The binder covers a largely nonpolar surface of helices and loops, edged with charged side chains, on a methionyl-tRNA synthetase anticodon-binding domain-containing protein from an unclassified Vulcanisaeta.

Target: MLNDVIGNFIHRVLTFIATRFNGVVPGGDLKDVDIRYRDEALAHFKNAEDHYEKIELRDALLETVETARVGNKYLNERQPWELIKTNKDEAGTVITNALHIVKASSIALWPIIPRSMEELWAMAGFGNLRWSDAYEPPRPGTKVINVRPLFKKISYEEFKSMLKKLEEIRNEKDKGKYPWEQVWLPK

Starting binder, 65 residues in three helices: NDEMMMFVAKAFLNDYKGMDKEELKDMKKFVKILLEMIDDSGDDSPHVKLQKKMLEKLLEELNKQ

Computed backbone of the complex, before any changes:
């Protein structure tokens, strides 16, 4: 859910800009259909924000996923990879609008995986973002750089390995050997 | 660690009800250790407070199983 929906959406948008627009956010004027999808995605973002404020964390995360799911649905309907063959300007409008939805999704996910989202913001040229920045579209001319996958799916076997390592660190800490912070905060 | 928090978030969203007794025991242990790590870090930034609340809520739900 988180990896599949959000990760895929982010990667599709950034890769398309990097490969088809030379990494430069193209901008453009939205059509009615583009506005409808943007507003639907931002409504889910707003719901996520409201749930976070009430500490309804499951619902906040569900709305975060729905923000990105609308983005994927938008790409599938507008198909900028086909549209670019006959109307590059309109494909640029579509992908810029999709990047707006990426931005909103990333702000909603930041409280859970802040380092990964800050990496995304650097890749997309967003800079440091605040909650209210979700409502501002990406700036045309911004550079998308160093696009790479952000998420790794963790199997149950990998989870057990992580748990075993954490138990060993906790046991050494209980003996006073060293604080777990040195392991928790990689450079 | 973002990988660990992503794993927790997935468990929280996908509902732990499909886990067997050993998996639930492992998950409880994992969540408790993560809570200790957060407490030991002394990090009280807003996002860490949210992570802590998510872990606490998950642990509460796991204990009802």
């Amino acid at each position: 859910m988180l990896n599949d929906v959000i990760g895929n959406f982010i990667h599709r948008v950034l890769t398309f800009i990097a490969t088809r627009f030379n990494g430069v956010v193209p901008g453009g004027d939205l059509k009615d259909v583009d506005i409808r999808y943007r507003d639907e995605a931002l409504a889910h973002f707003k719901n996520a924000e409201d749930h976070y404020e009430k500490i309804e964390l499951r619902d906040a995360l569900l709305e975060t996923v729905e923000t990105a799911r609308v983005g994927n649905k938008y790409l599938n309907e507008r198909q900028p990879w086909e549209l670019i063959k006959t109307n590059k300007d309109e494909a640029g409008t579509v992908i810029t609008n999709a990047l707006h939805i990426v931005k909103a999704s990333s702000i909603a996910l930041w409280p859970i995986i802040p380092r990964s989202m800050e990496e995304l913001w650097a890749m997309a040229g967003f800079g440091n973002l605040r909650w209210s920045d979700a409502y501002e579209p990406p700036r045309p001319g911004t550079k998308v750089i160093n696009v790479r996958p952000l998420f790794k799916k963790i199997s149950y076997e990998e989870f057990k390995s992580m748990l075993k390592k954490l138990e060993e660190i906790r046991n050494e800490k209980d003996k006073g050997k060293y604080p777990w912070e040195q392991v928790w905060l990689p450079k | 660690n973002d990988e660990m928090m992503m794993f927790v978030a997935k468990a929280f969203l996908n509902d732990y009800k499909g886990m067997d007794k050993e998996e639930l025991k492992d998950m409880k242990k994992f969540v408790k250790i993560l809570l200790e790590m957060i407490d030991d870090s002394g990090d009280d930034s807003p996002h860490v407070k949210l992570q802590k609340k998510m872990l606490e809520k998950l642990l509460e739900e796991l204990n009802k199983q």

All structures and binding effects here are computed, not measured. Each mutant makes one substitution in the best binder so far, the incumbent, and replaces it only by scoring clearly above it.

## Mutant 1: A9I

What does A9I do in the binder's first helix?

Prediction: It is expected to enhance affinity. Alanine only grazes target L2, L61 and I112, whereas isoleucine packs against them, probably filling spare room in a nonpolar pocket. A9I joins the incumbent.

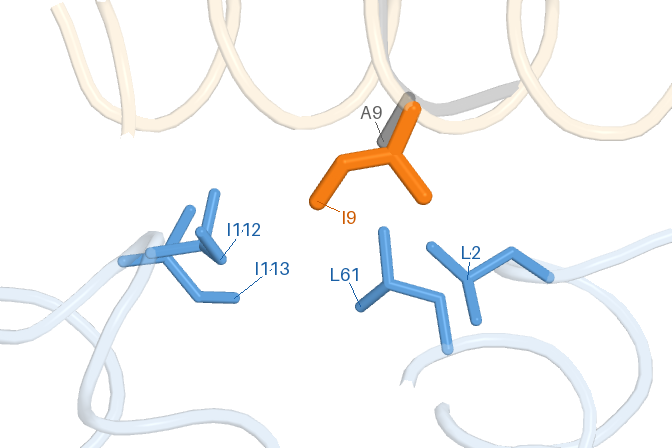
A9I beside target L2, L61, I112 and I113, with the old side chain gray, the new one orange and target residues blue. Each close-up shows one of several predicted models, with close polar atoms joined by dashes; the discussion ignores those that don't recur across predictions.

## Mutant 2: L50F

How does L50F, in the third helix, fare?

Prediction: It scores far below the incumbent. Phenylalanine keeps leucine's contacts with target P111 and I112 and adds L57, but binder H47 loses its hydrogen bonds to the target backbone. The rigid ring may disturb the local fit.

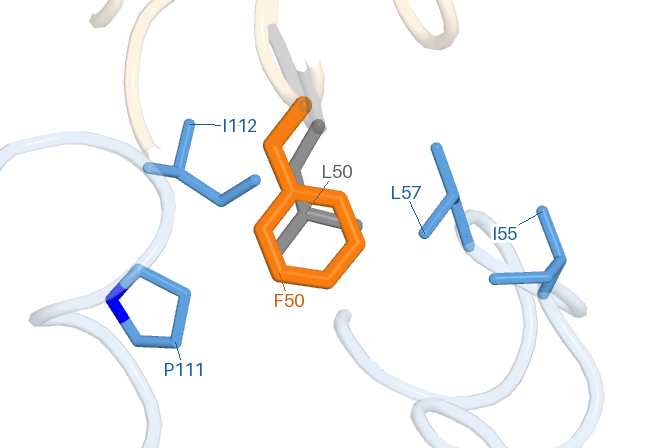
L50F with target I55, L57, P111 and I112.

## Mutant 3: F30Y

What follows when F30Y adds a hydroxyl in the second helix?

Prediction: Binding is predicted to weaken. The ring still meets target F159, L163 and L166 but loses M162. A polar group is probably unwelcome among these greasy side chains.

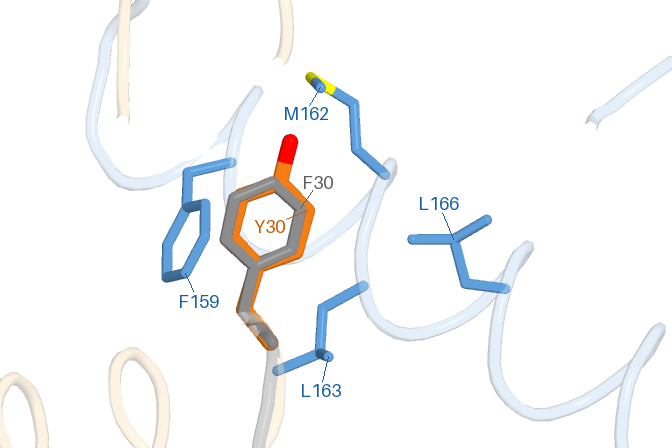
F30Y with target F159, M162, L163 and L166.

## Mutant 4: M6A

What is the effect of M6A in the first helix?

Prediction: Expected affinity falls sharply. Methionine spans target L2, I113 and F151, while alanine touches only F151, presumably leaving a nonpolar cavity.

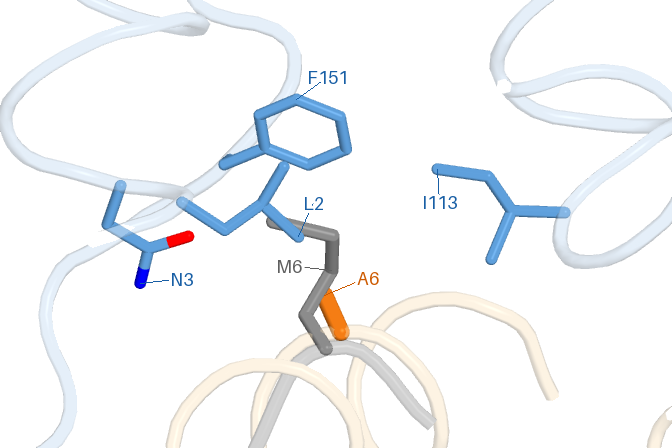
M6A with target L2, N3, I113 and F151.

## Mutant 5: M27F

How does the second helix respond to M27F?

Prediction: The substitution is predicted to weaken binding greatly. Both side chains rest on target F159, and elsewhere binder K53 loses target I55. These contacts do little to explain so large a drop.

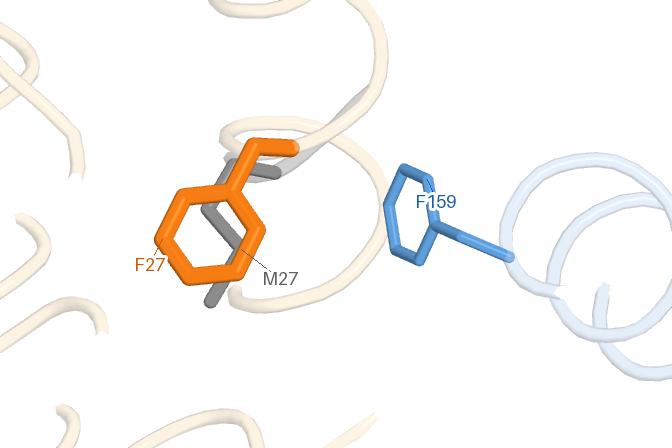
M27F with target F159.

## Mutant 6: H47E

What happens when H47E puts an acid in the third helix?

Prediction: The mutant scores far below the incumbent. Histidine hydrogen-bonds to the backbone of target W110 and P111 and packs against these and P114. Glutamate retains only the W110 packing, perhaps because a carboxylate cannot donate hydrogen bonds to backbone carbonyls.

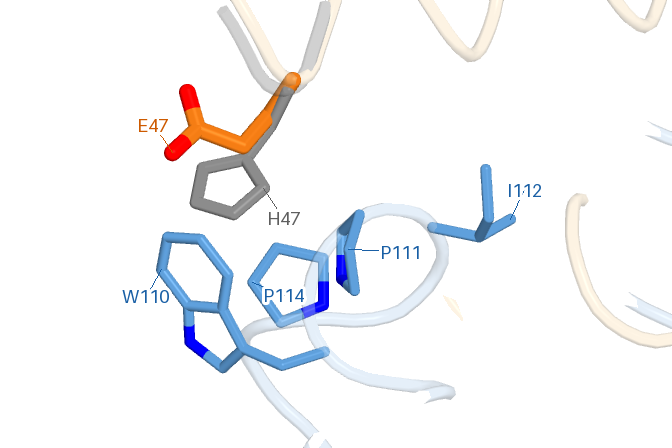
H47E with target W110, P111, I112 and P114.

## Mutant 7: F7H

How does F7H, exchanging one ring for another in the first helix, compare?

Prediction: It is expected to reduce affinity substantially. Phenylalanine lies against target I154 and F159, but the smaller, more polar histidine keeps only F159. This patch seems to need a hydrophobic ring.

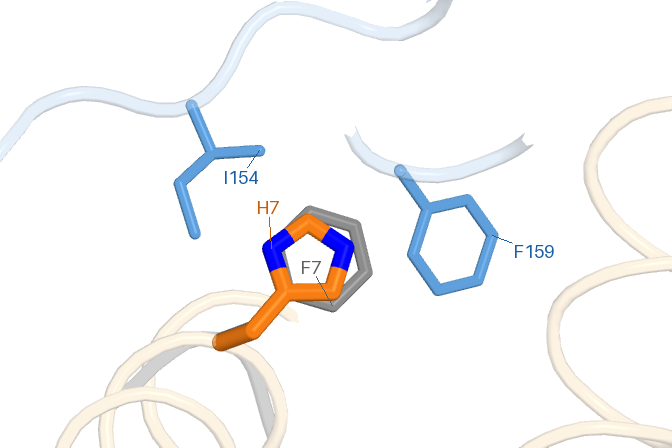
F7H with target I154 and F159.

## Mutant 8: H47Y

What does H47Y do at the same site as H47E?

Prediction: Modelled binding is much weaker. Tyrosine packs against target W110 and P111 but, like glutamate, loses P114 and the backbone hydrogen bonds. Histidine's compact shape and ability to donate hydrogen bonds may both matter.

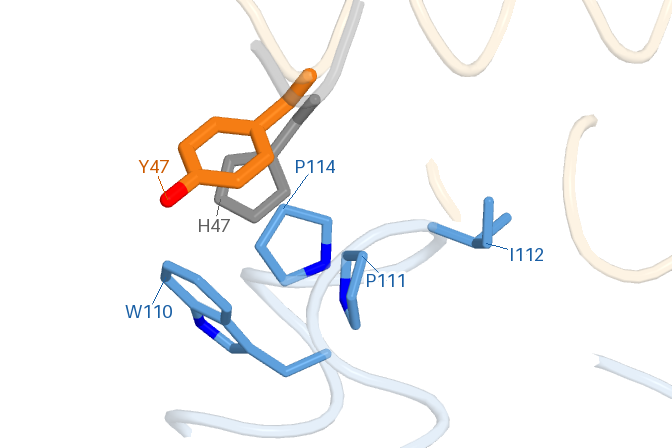
H47Y with target W110, P111, I112 and P114.

## Mutant 9: M54I

What comes of M54I in the third helix?

Prediction: It is predicted to strengthen binding. Isoleucine preserves methionine's contact with target I112 and adds L57, which binder L50 now also touches. The branched side chain may fit this nonpolar surface more snugly. The incumbent becomes A9I/M54I.

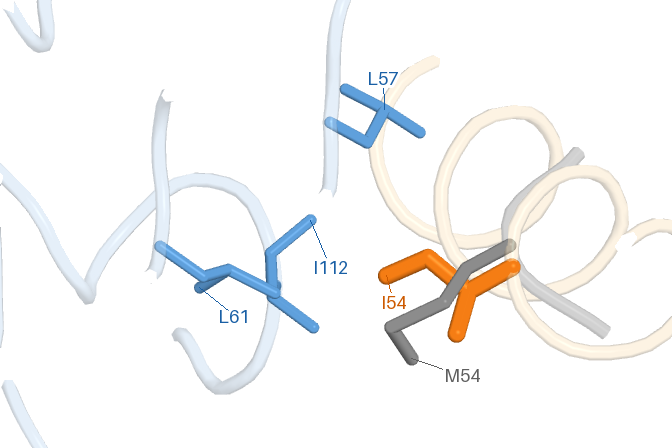
M54I with target L57, L61 and I112.

## Mutant 10: L50K

How does L50K, placing a charge in the third helix, perform?

Prediction: It scores above the incumbent. Lysine gives up leucine's packing on target L57, P111 and I112 for a salt bridge with target E53. Taken with L50F, this suggests that the position gains more from a flexible charge partner than from nonpolar bulk. Contacts also shift around binder E3, M4 and F30, so the bridge may not be the whole cause. The incumbent is now A9I/L50K/M54I.

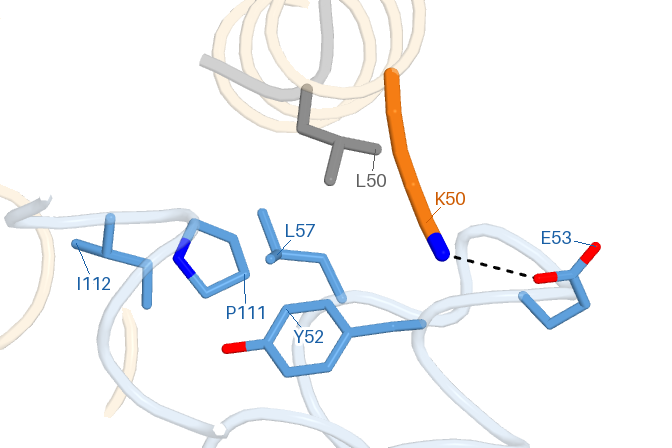
L50K with target Y52, E53, L57, P111 and I112.

## Mutant 11: E3A

What does E3A change near the binder's N-terminus?

Prediction: Expected affinity stays about the same. Glutamate touches target F151 and I154, and alanine keeps I154, so the rest of the side chain apparently contributes little. The incumbent stays.

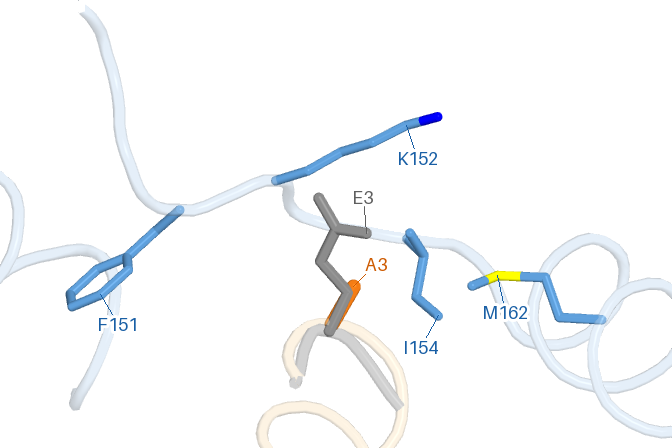
E3A with target F151, K152, I154 and M162.

## Mutant 12: M6K

What happens when M6K swaps one long side chain for another?

Prediction: It scores far below the incumbent, and no reliable binding arrangement emerges. Methionine sits among target L2, N3, I113 and F151, where burying a charge would probably be costly. Together with M6A, this suggests a need for both length and nonpolar character.

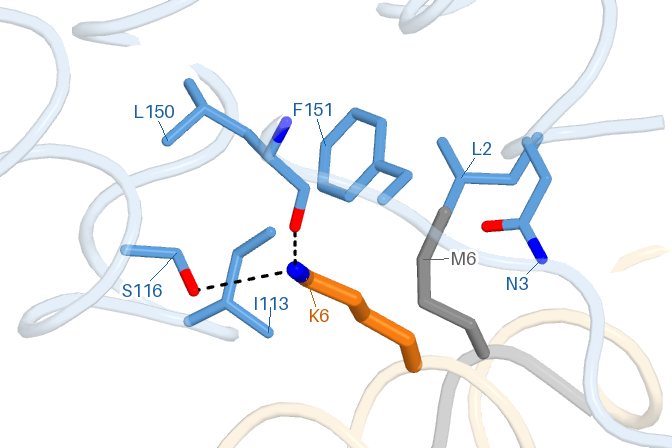
M6K with target L2, N3, I113 and F151.

## Mutant 13: E23Q

What is the result of neutralizing a second-helix charge with E23Q?

Prediction: The mutant scores level with the incumbent and is not kept. Glutamine lies against target Y156 as glutamate does, so the charge seems unimportant.

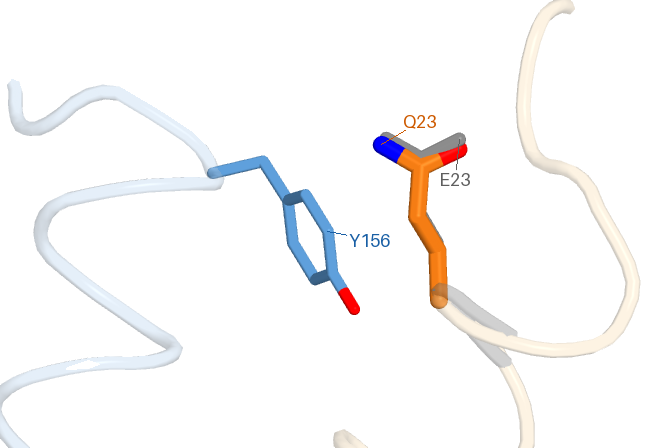
E23Q with target Y156.

## Mutant 14: D2T

How does D2T affect the start of the first helix?

Prediction: A large loss of affinity is expected, and the binder's placement becomes uncertain. Aspartate touches target I113 and hydrogen-bonds to S116 and to the backbone of R115 and S116. It probably caps the start of that target helix, a job that neutral, branched threonine would do less well.

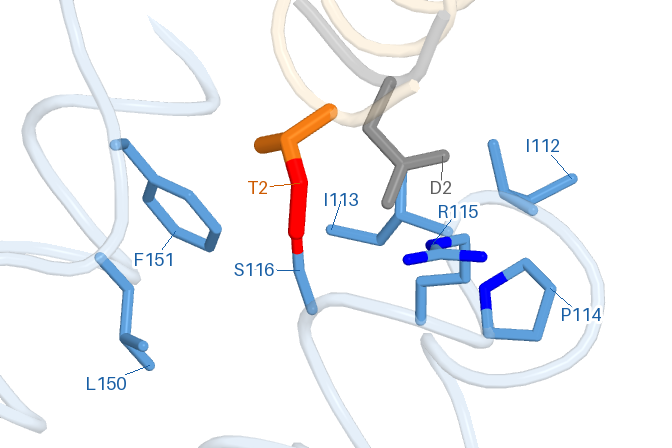
D2T with target I113, P114, R115 and S116.

## Mutant 15: L55S

What does L55S do in the third helix?

Prediction: Modelled binding hardly changes. Leucine merely brushes target W184 and serine makes no lasting target contact, so there seems to be little to lose. Leucine remains.

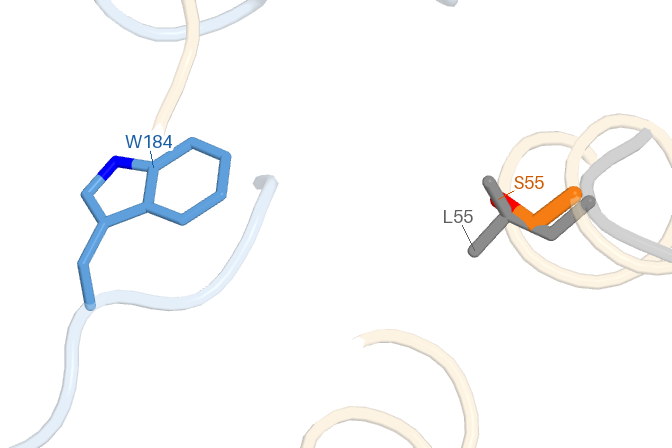
L55S with target W184.

## Mutant 16: K29A

How does K29A, in the second helix, compare with the incumbent?

Prediction: The two score about equally. Alanine still touches target L163 but loses lysine's packing and salt bridge with E167. That ion pair may be too exposed to water to add much. The substitution is not kept.

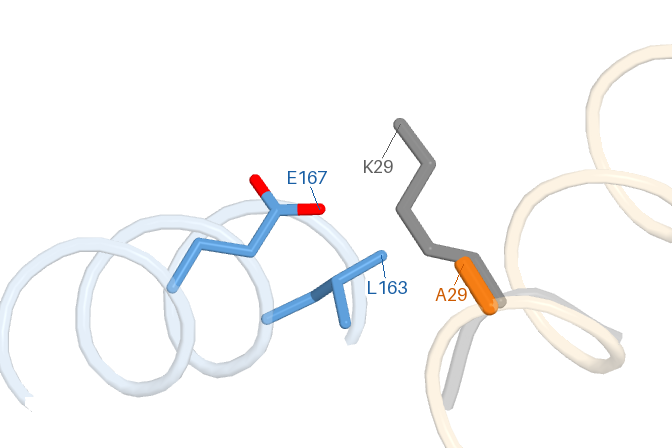
K29A with target L163 and E167.

## Mutant 17: Q51R

What follows from Q51R in the third helix?

Prediction: Expected affinity is essentially unchanged. Glutamine touches target P186, and arginine also reaches P114 and W184, but the wider contact brings no clear benefit. The incumbent stands.

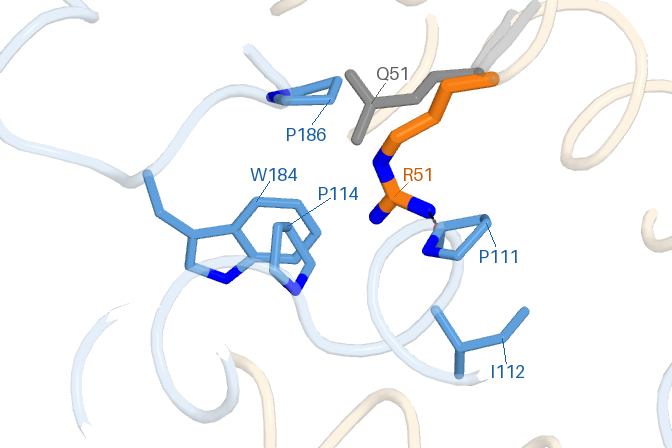
Q51R with target P114, W184 and P186.

## What this target wants

The best design is A9I/L50K/M54I, which scores far above the start and has a confidently modelled interface.

Final binder: NDEMMMFVIKAFLNDYKGMDKEELKDMKKFVKILLEMIDDSGDDSPHVKKQKKILEKLLEELNKQ

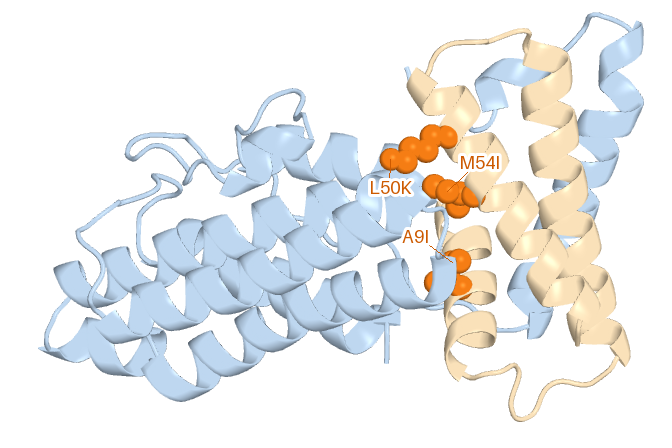
The final complex, with the target pale blue, the binder pale orange and the substituted side chains as orange spheres.

The predictions favor a closely fitted nonpolar core. On the binder, that means isoleucine at 9 against target L2, L61 and I112, isoleucine at 54 against target L57, and methionine at 6 between target L2, I113 and F151. Around target F159, they favor binder F7, M27 and F30.

Among polar binder residues, they favor D2 for hydrogen bonds at target R115 and S116, and K50 opposite target E53. Binder H47 beside target W110 is preferred to both alternatives tried, although its backbone hydrogen bonds are absent from the final model. Binder positions 3, 23, 29, 51 and 55 each tolerate the substitution tested.

The predictions argue against shortening or charging binder M6, making the rings at 7 and 30 more polar, putting phenylalanine at 27 or 50, and trading D2 for threonine. Extra contact alone does not ensure stronger predicted binding.